Designing a minibinder against bacteriohemerythrin

The target is bacteriohemerythrin from Bryobacterales.

Target sequence: MAFLDWQESFSVKVPELDQQHRRLVDMINRLHDALKAGGDPHVAASILDDLVVYTRHHFSTEERFMEECGYPELEDHRRRHRAMEARVGAFRQEAGEGTIRFQLRLMNFLKEWLQKHILETDMRYSSHVAARHRQ

Starting binder sequence: SLEPRPGESPAEAFDRAMDEAEERFLREFAEQLAALEAMPGEPSLEDYRALLRRVAAGQSGSFNDGMLDLFASHEHREQERRRQ

Predicted starting complex, target first:
Amino acid sequence: MAFLDWQESFSVKVPELDQQHRRLVDMINRLHDALKAGGDPHVAASILDDLVVYTRHHFSTEERFMEECGYPELEDHRRRHRAMEARVGAFRQEAGEGTIRFQLRLMNFLKEWLQKHILETDMRYSSHVAARHRQ
Amino acid sequence: SLEPRPGESPAEAFDRAMDEAEERFLREFAEQLAALEAMPGEPSLEDYRALLRRVAAGQSGSFNDGMLDLFASHEHREQERRRQ
Repeated sequence: MAFLDWQESFSVKVPELDQQHRRLVDMINRLHDALKAGGDPHVAASILDDLVVYTRHHFSTEERFMEECGYPELEDHRRRHRAMEARVGAFRQEAGEGTIRFQLRLMNFLKEWLQKHILETDMRYSSHVAARHRQ
Repeated sequence: SLEPRPGESPAEAFDRAMDEAEERFLREFAEQLAALEAMPGEPSLEDYRALLRRVAAGQSGSFNDGMLDLFASHEHREQERRRQ
């Protein structure tokens, strides 16, 4: 059983964004597996580095789609994305500590964030974005 | 809570909710861990699991079997290291 399971309710009806959300789920699950195994700490650090980079890419894609469809709350979304990037970056700076407390904080944060991000924020703009990117 | 306060945007409410959840986790975990480790004797793995379940009950559903598995795997490795 995976740490975070993909649910059909996570679809925002934009194939590229759904694919990126699935990729984020996969990266979070890979991070959990690496931490649970307790092996080479560079494996978990590398996965977290990849997650930081991919999150920036994903947010850029969302912001471009929102801008193209004239989504009225674009600037609010941008502010949230910048704050999230900063929070994930802070965890990356702490990654060398390796304490169980840090690992629990990190995995709880990632699970809470992705679920809330997908269900609350991304669903609000899906109708504005979907029509522009089906073609 | 994800409900915006007066003058707060939905994004600001989301960030506040995430901060509040983390602060609750850190406070509750630190308090329970300190109380457990202050008791006579060495805590068992089950004592740590019970702690995590109590902390999780105070959260918005953040903890699950994956969190317990992560903690249990860590404690098992620590016990094996001490035996070596």

Every structure and outcome here is computed by a prediction model, and none is measured in a laboratory.

1. Q: What does p.Phe25Trp do in the binder's first helix? A: It is predicted to be tolerated, and the starting design remains the current lead. Phe25 only grazes target Leu104, and the larger tryptophan finds no lasting partner. The binder shifts, giving up salt bridges to target Arg87 while gaining contacts with target Asn108 and Lys111, a trade that may even out.

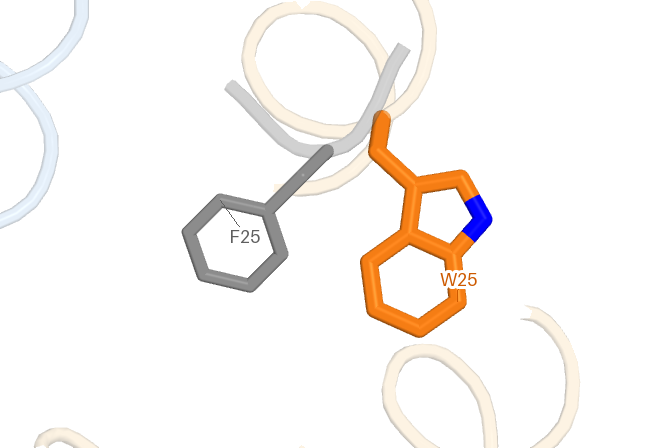
Binder p.Phe25Trp, with the old binder overlaid on the new pose, is shown in gray (old) and orange (new); target residues, blue in close-ups, are too distant to appear. Each close-up shows one of several predicted models, with close polar atoms joined by dashes; the text follows the consensus of the predictions, so the two can differ.

2. Q: How do p.Phe14Met, p.Ser62Trp and p.Arg77Leu fare together? A: They bring a large predicted loss. In the current lead, first-helix Phe14 rests against target Trp113 and Lys116, loop residue Ser62 meets target Glu112, and third-helix Arg77 hydrogen-bonds to the backbone of target Lys36. The model cannot place the variant reliably, and the blame cannot be divided among the replacements.

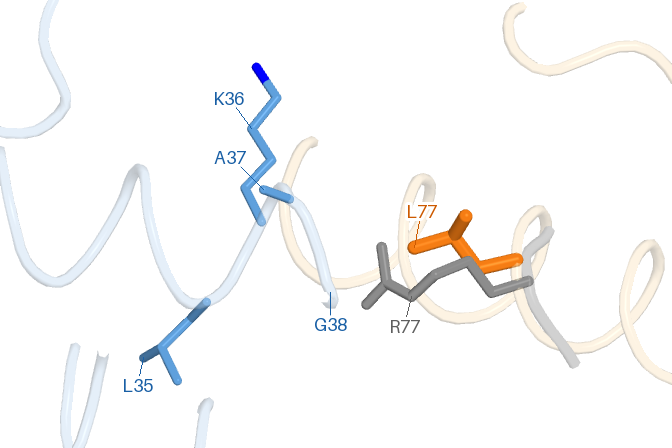
Binder p.Arg77Leu is shown with target Leu35, Lys36, Ala37 and Gly38.

3. Q: What follows from p.Ala11Leu in the first helix? A: The variant is less likely to bind, by the model. Ala11 brushes target Asp76 and Arg80, and with leucine the binder's placement becomes uncertain. A bigger hydrocarbon may sit poorly beside these charged residues.

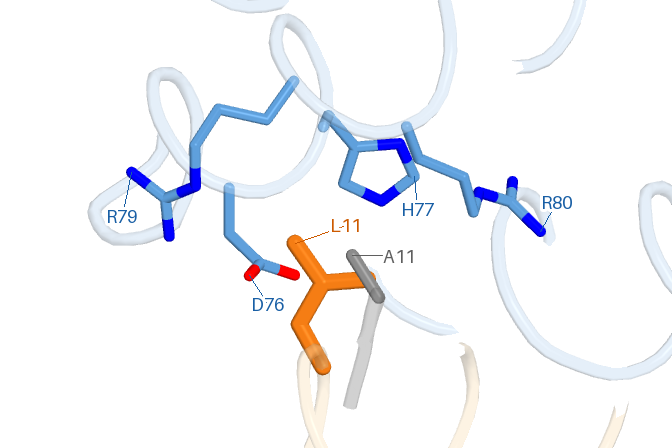
Binder p.Ala11Leu is overlaid on the earlier pose beside target Asp76, His77, Arg79 and Arg80.

4. Q: What if p.Ala11Leu comes with p.Asp19Lys and p.Phe71Tyr? A: The set is predicted to be severely damaging. Binder Asp19, in the first helix, forms a salt bridge with target Arg87, which lysine could repel. In the third helix, tyrosine adds a hydroxyl to a ring lying against the target's nonpolar Ile100. No reliable pose emerges to test either explanation.

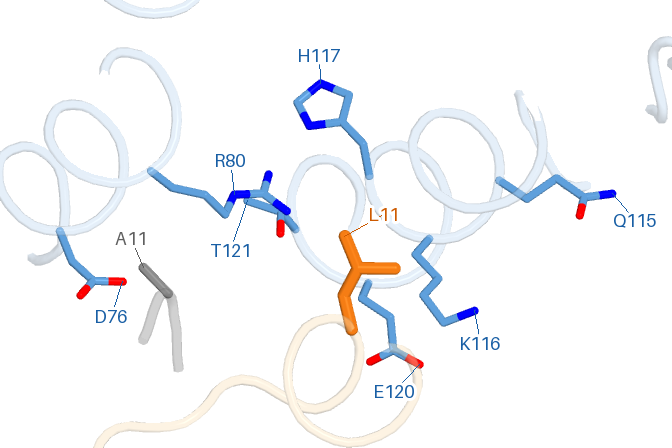
Binder p.Ala11Leu is overlaid on the earlier pose, with target residues including Asp76, Arg80, Lys116 and Glu120.

5. Q: Where do p.Glu22Lys, p.Leu26Tyr and p.His74Ala leave the design? A: It comes out far behind in the prediction. On the binder's first helix, Glu22 pairs with target Arg87 and Arg105, and Leu26 leans on that same Arg105. On its third, His74 covers target Ile100. Charge reversal beside arginines is a plausible cost, but the replacements come together and the variant's pose is unresolved.

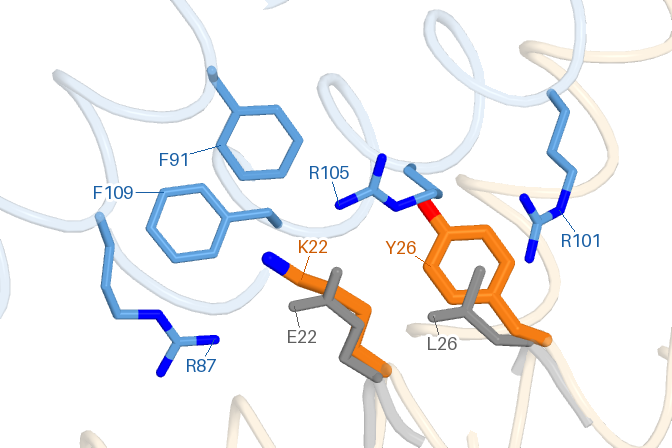
Binder p.Glu22Lys and p.Leu26Tyr are overlaid on the earlier pose near target Arg87, Phe91, Arg101, Arg105 and Phe109.

6. Q: What is the effect of p.Leu2Phe in the binder's opening loop? A: It is a predicted loss. Leu2 makes only glancing contact with target Glu120, yet with the aromatic ring the model no longer settles on a pose. So faint a contact does not explain the result.

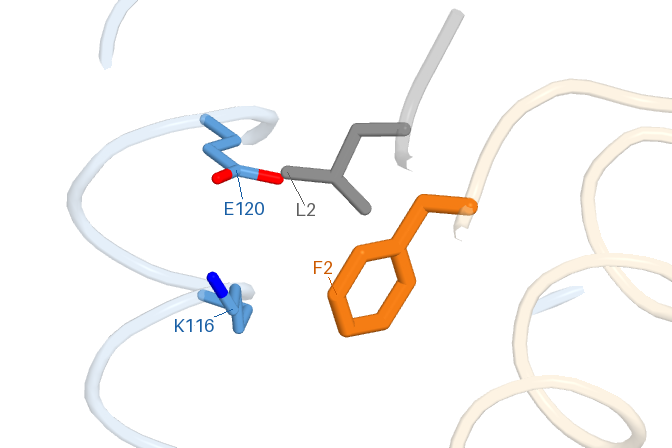
Binder p.Leu2Phe appears with target Lys116 and Glu120.

7. Q: How does the third helix take p.Leu70Trp? A: By the model, this variant is far less likely to bind. Leu70 nestles against target Leu35, Lys36 and Gln103, whereas the tryptophan variant has no dependable placement. Both side chains are hydrophobic, so the size or shape of the double ring is the likely problem.

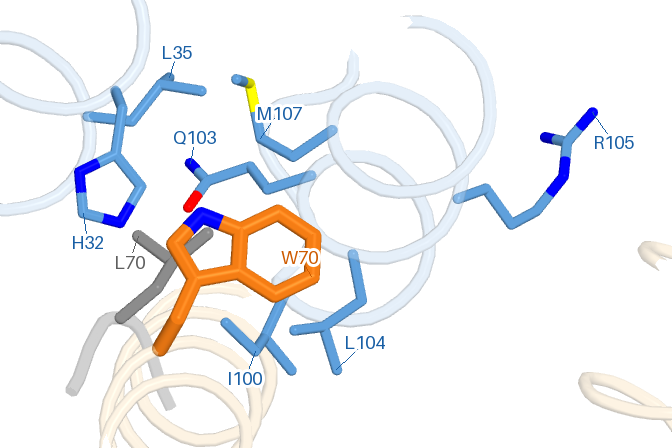
Binder p.Leu70Trp is overlaid on the earlier pose among target residues including His32, Leu35, Ile100, Gln103 and Leu104.

8. Q: What comes of p.Asp15Asn, p.Ala30Asp and p.Glu75Tyr? A: They bring a large predicted gain, and this variant becomes the current lead. First-helix residue 15 skims target Ala83 and Arg87 before and after, but loses its light touch on target Arg80. Binder positions 30 and 75, in the first and third helices, hold no lasting contact in either form. Elsewhere, binder Glu3 gains a salt bridge to target Arg124 and binder Pro10 settles against target Asp76 and Arg80, while binder Glu22 loses its bridge to target Arg87. The benefit may be indirect, and no single replacement can claim it.

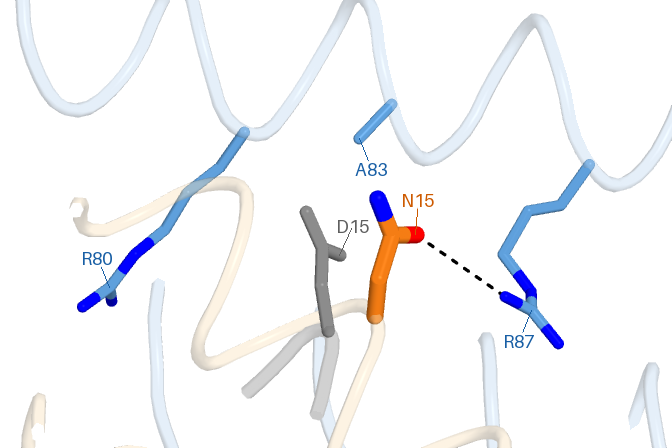
Binder p.Asp15Asn is shown with target Arg80, Ala83 and Arg87.

9. Q: How do p.Pro10Arg, p.Phe25Lys and p.Asp65Val compare with the current lead? A: They come out far behind in the prediction. Binder position 10 loses target Asp76 and Arg80, and third-helix position 65 loses a faint contact with target Met1. Binder Phe25, which now lies against target Leu104, Arg105 and Asn108, gives way to a lysine that bridges to target Glu112 in a shifted pose. The new polar contacts apparently cannot make up for what is lost.

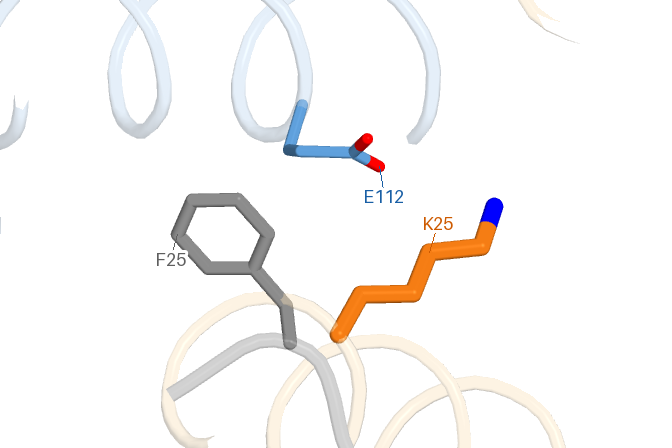
Binder p.Phe25Lys appears with target Glu112, the old binder overlaid on the new pose.

10. Q: What happens with p.Phe14Tyr, p.Phe29Lys and p.Asp69Glu? A: The predicted loss is large. Binder Phe14 sits against target Ala83, Met84, Arg87 and Trp113, but tyrosine holds none of them as the pose moves. First-helix position 29 leaves target Arg101 and Leu104, while third-helix position 69 keeps its salt bridge to target Lys36. Added polarity at the two phenylalanine sites is a reasonable suspect.

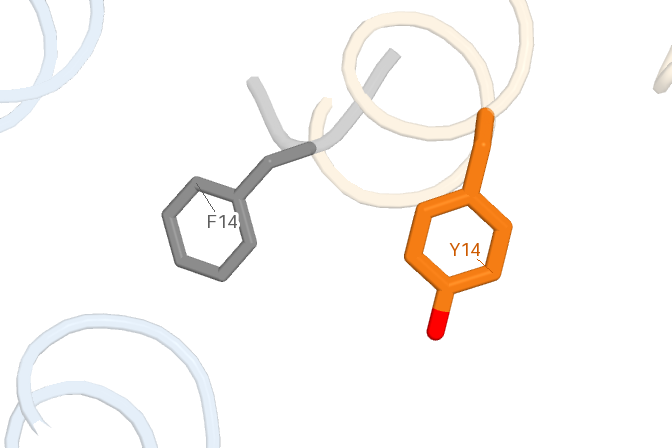
Binder p.Phe14Tyr is shown with the old binder overlaid on the new pose and no target residue near enough to draw.

11. Q: What about p.Met18Asn, p.Phe25Trp and p.Asp69Trp? A: Together they are predicted to be highly damaging. First-helix Met18 reaches target Arg87, Phe109, Glu112, Trp113 and Lys116, a surface that short, polar asparagine probably cannot cover. Binder position 69 also loses the charge that pairs with target Lys36. Although p.Phe25Trp alone is tolerated in the starting design, this variant has no trustworthy pose, and the cause stays open.

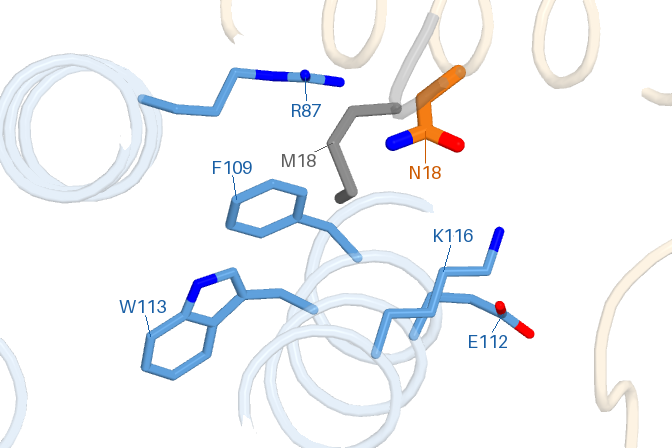
Binder p.Met18Asn is shown among target Arg87, Phe109, Glu112, Trp113 and Lys116.

12. Q: What does p.Phe14Arg do on its own? A: It makes binding far less likely, by the model. Arginine keeps none of the ring's contacts with target Ala83, Met84, Arg87 and Trp113. The binder shifts, and its opening loop lets go of target Lys116, Glu120 and Arg124. This suggests that a nonpolar ring here helps seat that whole end of the binder.

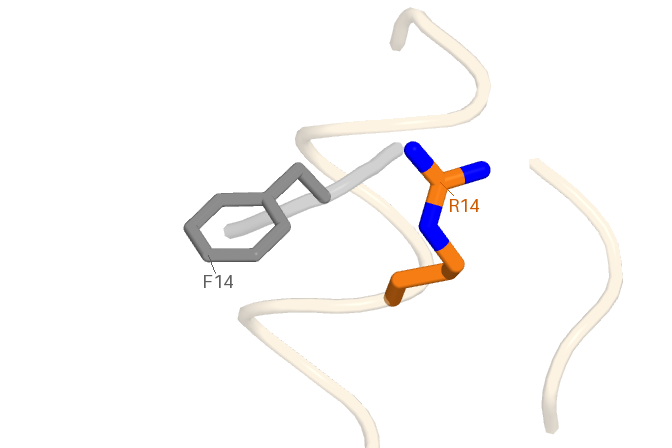
Binder p.Phe14Arg is shown with the old binder overlaid on the new pose and no target residue within drawing range.

13. Q: How does the design respond to p.Glu22Asp, p.Met67Ile and p.Tyr75Phe? A: It shows a large predicted loss. The shorter Asp22 still touches target Arg105 but forms no salt bridge. In the third helix, branched Ile67 keeps target Phe3 and Asn108 while exchanging target Leu104 for Met107. Binder position 75 stays out of steady contact. Chemically similar side chains can evidently be costly in combination, though none is isolated here.

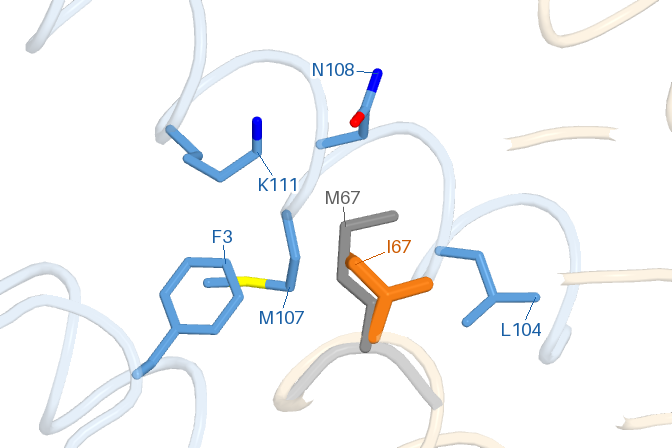
Binder p.Met67Ile appears with target Phe3, Leu104, Met107, Asn108 and Lys111.

14. Q: Where does p.Leu26Phe place the design? A: The prediction puts it far behind. Leucine touches target Arg105, and phenylalanine adds target Arg101 and Leu104. Farther away, however, binder Leu2, Glu3 and Pro10 lose target Glu120, Arg124 and Asp76, respectively. Extra local packing may come at the expense of the fit at the helix's other end.

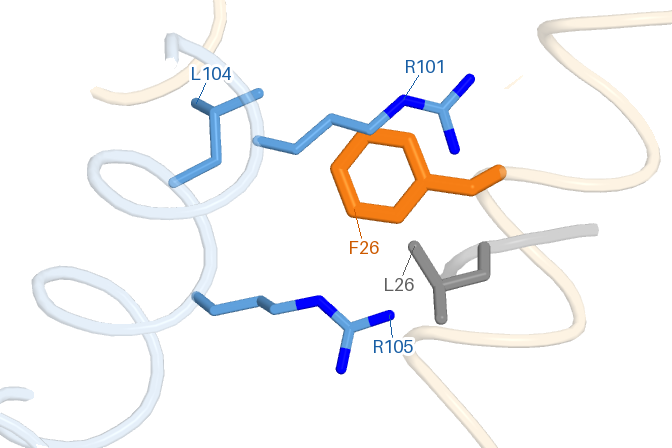
Binder p.Leu26Phe appears with target Arg101, Leu104 and Arg105, the old binder overlaid on the new pose.

15. Q: What results from p.Gln32Leu in the first helix? A: It is predicted to be advantageous and is carried into the current lead. Neither side chain holds a lasting contact with the target, so contacts do not explain the gain. Leucine might steady the binder's own helical fold.

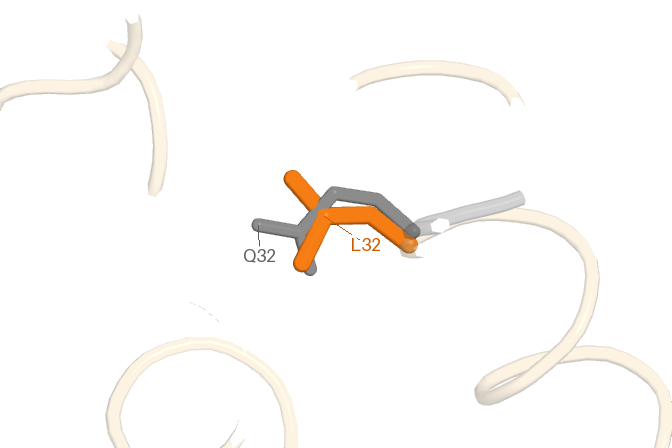
Binder p.Gln32Leu is shown with no target residue close enough to draw.

16. Q: How does p.Asn64Ile fare in the loop before the third helix? A: It is predicted to be severely damaging. Asn64 lies against target Phe3 and hydrogen-bonds to its backbone. Isoleucine's side chain cannot form that bond and loses contact. Nearby, binder Phe63 moves onto target Phe3 and binder Ser62 loses its backbone bond to target Lys111, suggesting that asparagine helps organize the loop.

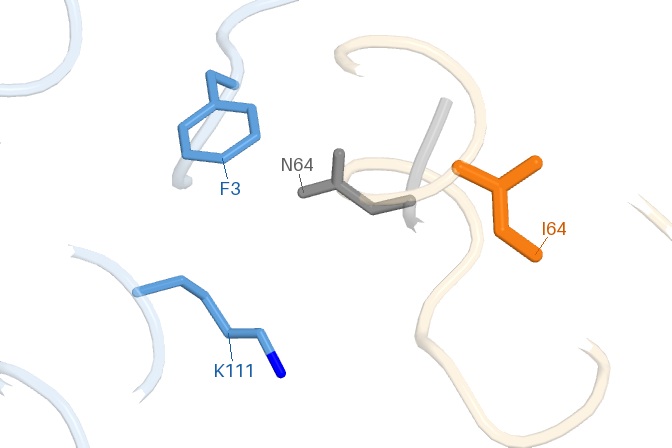
Binder p.Asn64Ile is shown with target Phe3 and Lys111.

17. Q: What do p.Pro10Gln, p.Glu22Gln and p.Asp69Glu do together? A: They come out about level in the prediction and are not carried forward. Gln10 only skims the region around target Asp76, and binder positions 22 and 69 lose their salt bridges to target Arg105 and Lys36. Binder Ala11 gains contacts with target Asp76 and Arg80. Either such new contacts compensate, or the old ones contribute little.

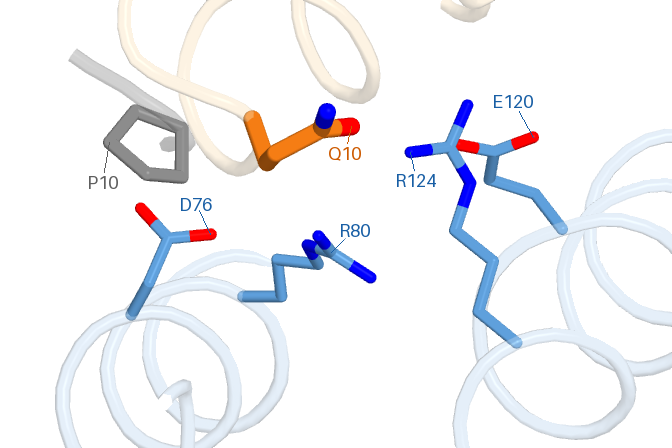
Binder p.Pro10Gln appears with target Asp76, Arg80, Glu120 and Arg124.

18. Q: What is the effect of p.Arg77Ala in the third helix? A: It is predicted to be tolerated, and the current lead stands. Alanine gives up arginine's hydrogen bond to the backbone of target Lys36 and finds no other partner. That bond therefore appears dispensable.

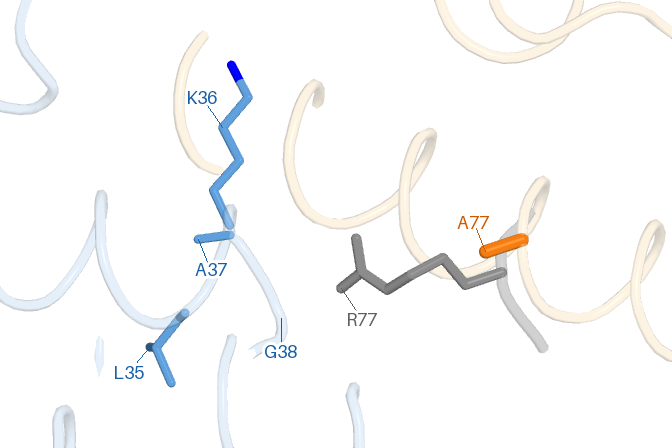
Binder p.Arg77Ala is shown with target Leu35, Lys36, Ala37 and Gly38.

19. Q: How does the binder's loop take p.Asn64Arg? A: The result is a predicted loss. Arginine can donate hydrogen bonds, yet it keeps neither asparagine's bond to target Phe3 nor its packing there. Binder Ser62 and Phe63 engage that residue instead. Together with the isoleucine result, this suggests that asparagine's compact shape matters as well as its polarity.

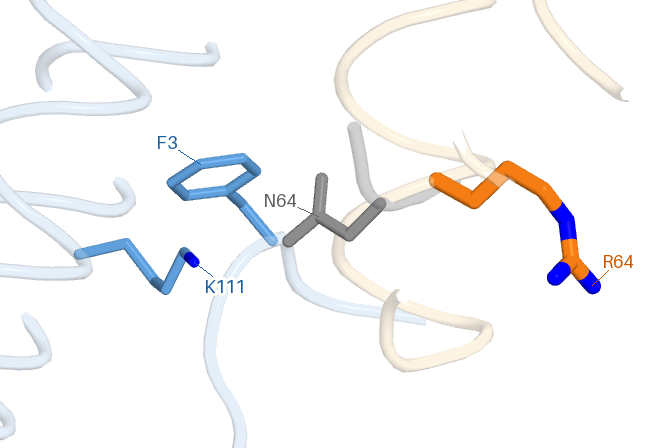
Binder p.Asn64Arg is shown with target Phe3 and Lys111.

The best design overall is variant 15, which carries p.Asp15Asn, p.Ala30Asp, p.Gln32Leu and p.Glu75Tyr. It comes out far ahead of the start in the prediction, and its interface is modelled with confidence.

Final binder sequence: SLEPRPGESPAEAFNRAMDEAEERFLREFDELLAALEAMPGEPSLEDYRALLRRVAAGQSGSFNDGMLDLFASHYHREQERRRQ

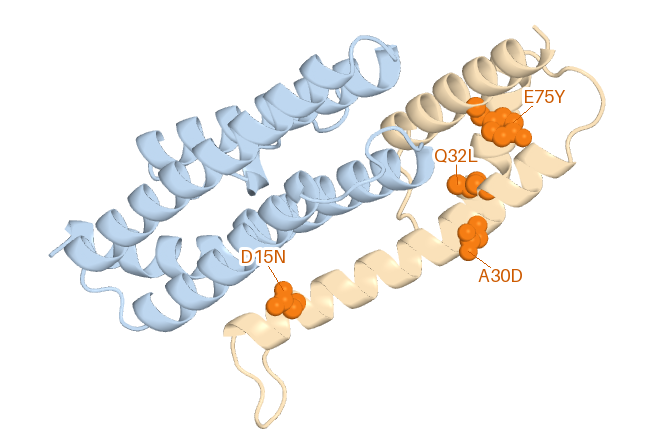
The final complex shows the target in pale blue and the binder in pale orange, with side chains that differ from the start as orange spheres.

The predictions favor a binder that lays well-fitted nonpolar side chains along the target's helices. On the binder's first helix, Phe14 meets target Ala83, Met84 and Arg87, Met18 reaches target Phe109 and Trp113, and Phe25 and Phe29 gather around target Leu104. On its third helix, Met67, Leu70 and Phe71 together cover target Phe3, Leu35, Ile100 and Leu104. Single replacements support keeping phenylalanine at binder position 14, leucine at 2, 26 and 70, small alanine at 11, and asparagine at 64 for its bond to the target's backbone. The case for binder positions 18, 29, 67 and 71 rests on contacts and combined replacements.

Around this core, the favored design pairs binder Glu3, Asp19, Glu22 and Asp69 with target Arg124, Arg87, Arg105 and Lys36, respectively, although one tolerated variant does without the bridges from binder positions 22 and 69. The predictions also favor binder Asn15, Asp30 and Tyr75 as a set, plus Leu32, even though only Asn15 contacts the target, through a hydrogen bond to its Arg87. They disfavor added bulk at binder positions 2, 11, 26 and 70, a positive charge at 14, the loss of Asn64 and, less certainly, lysines facing the target's arginines.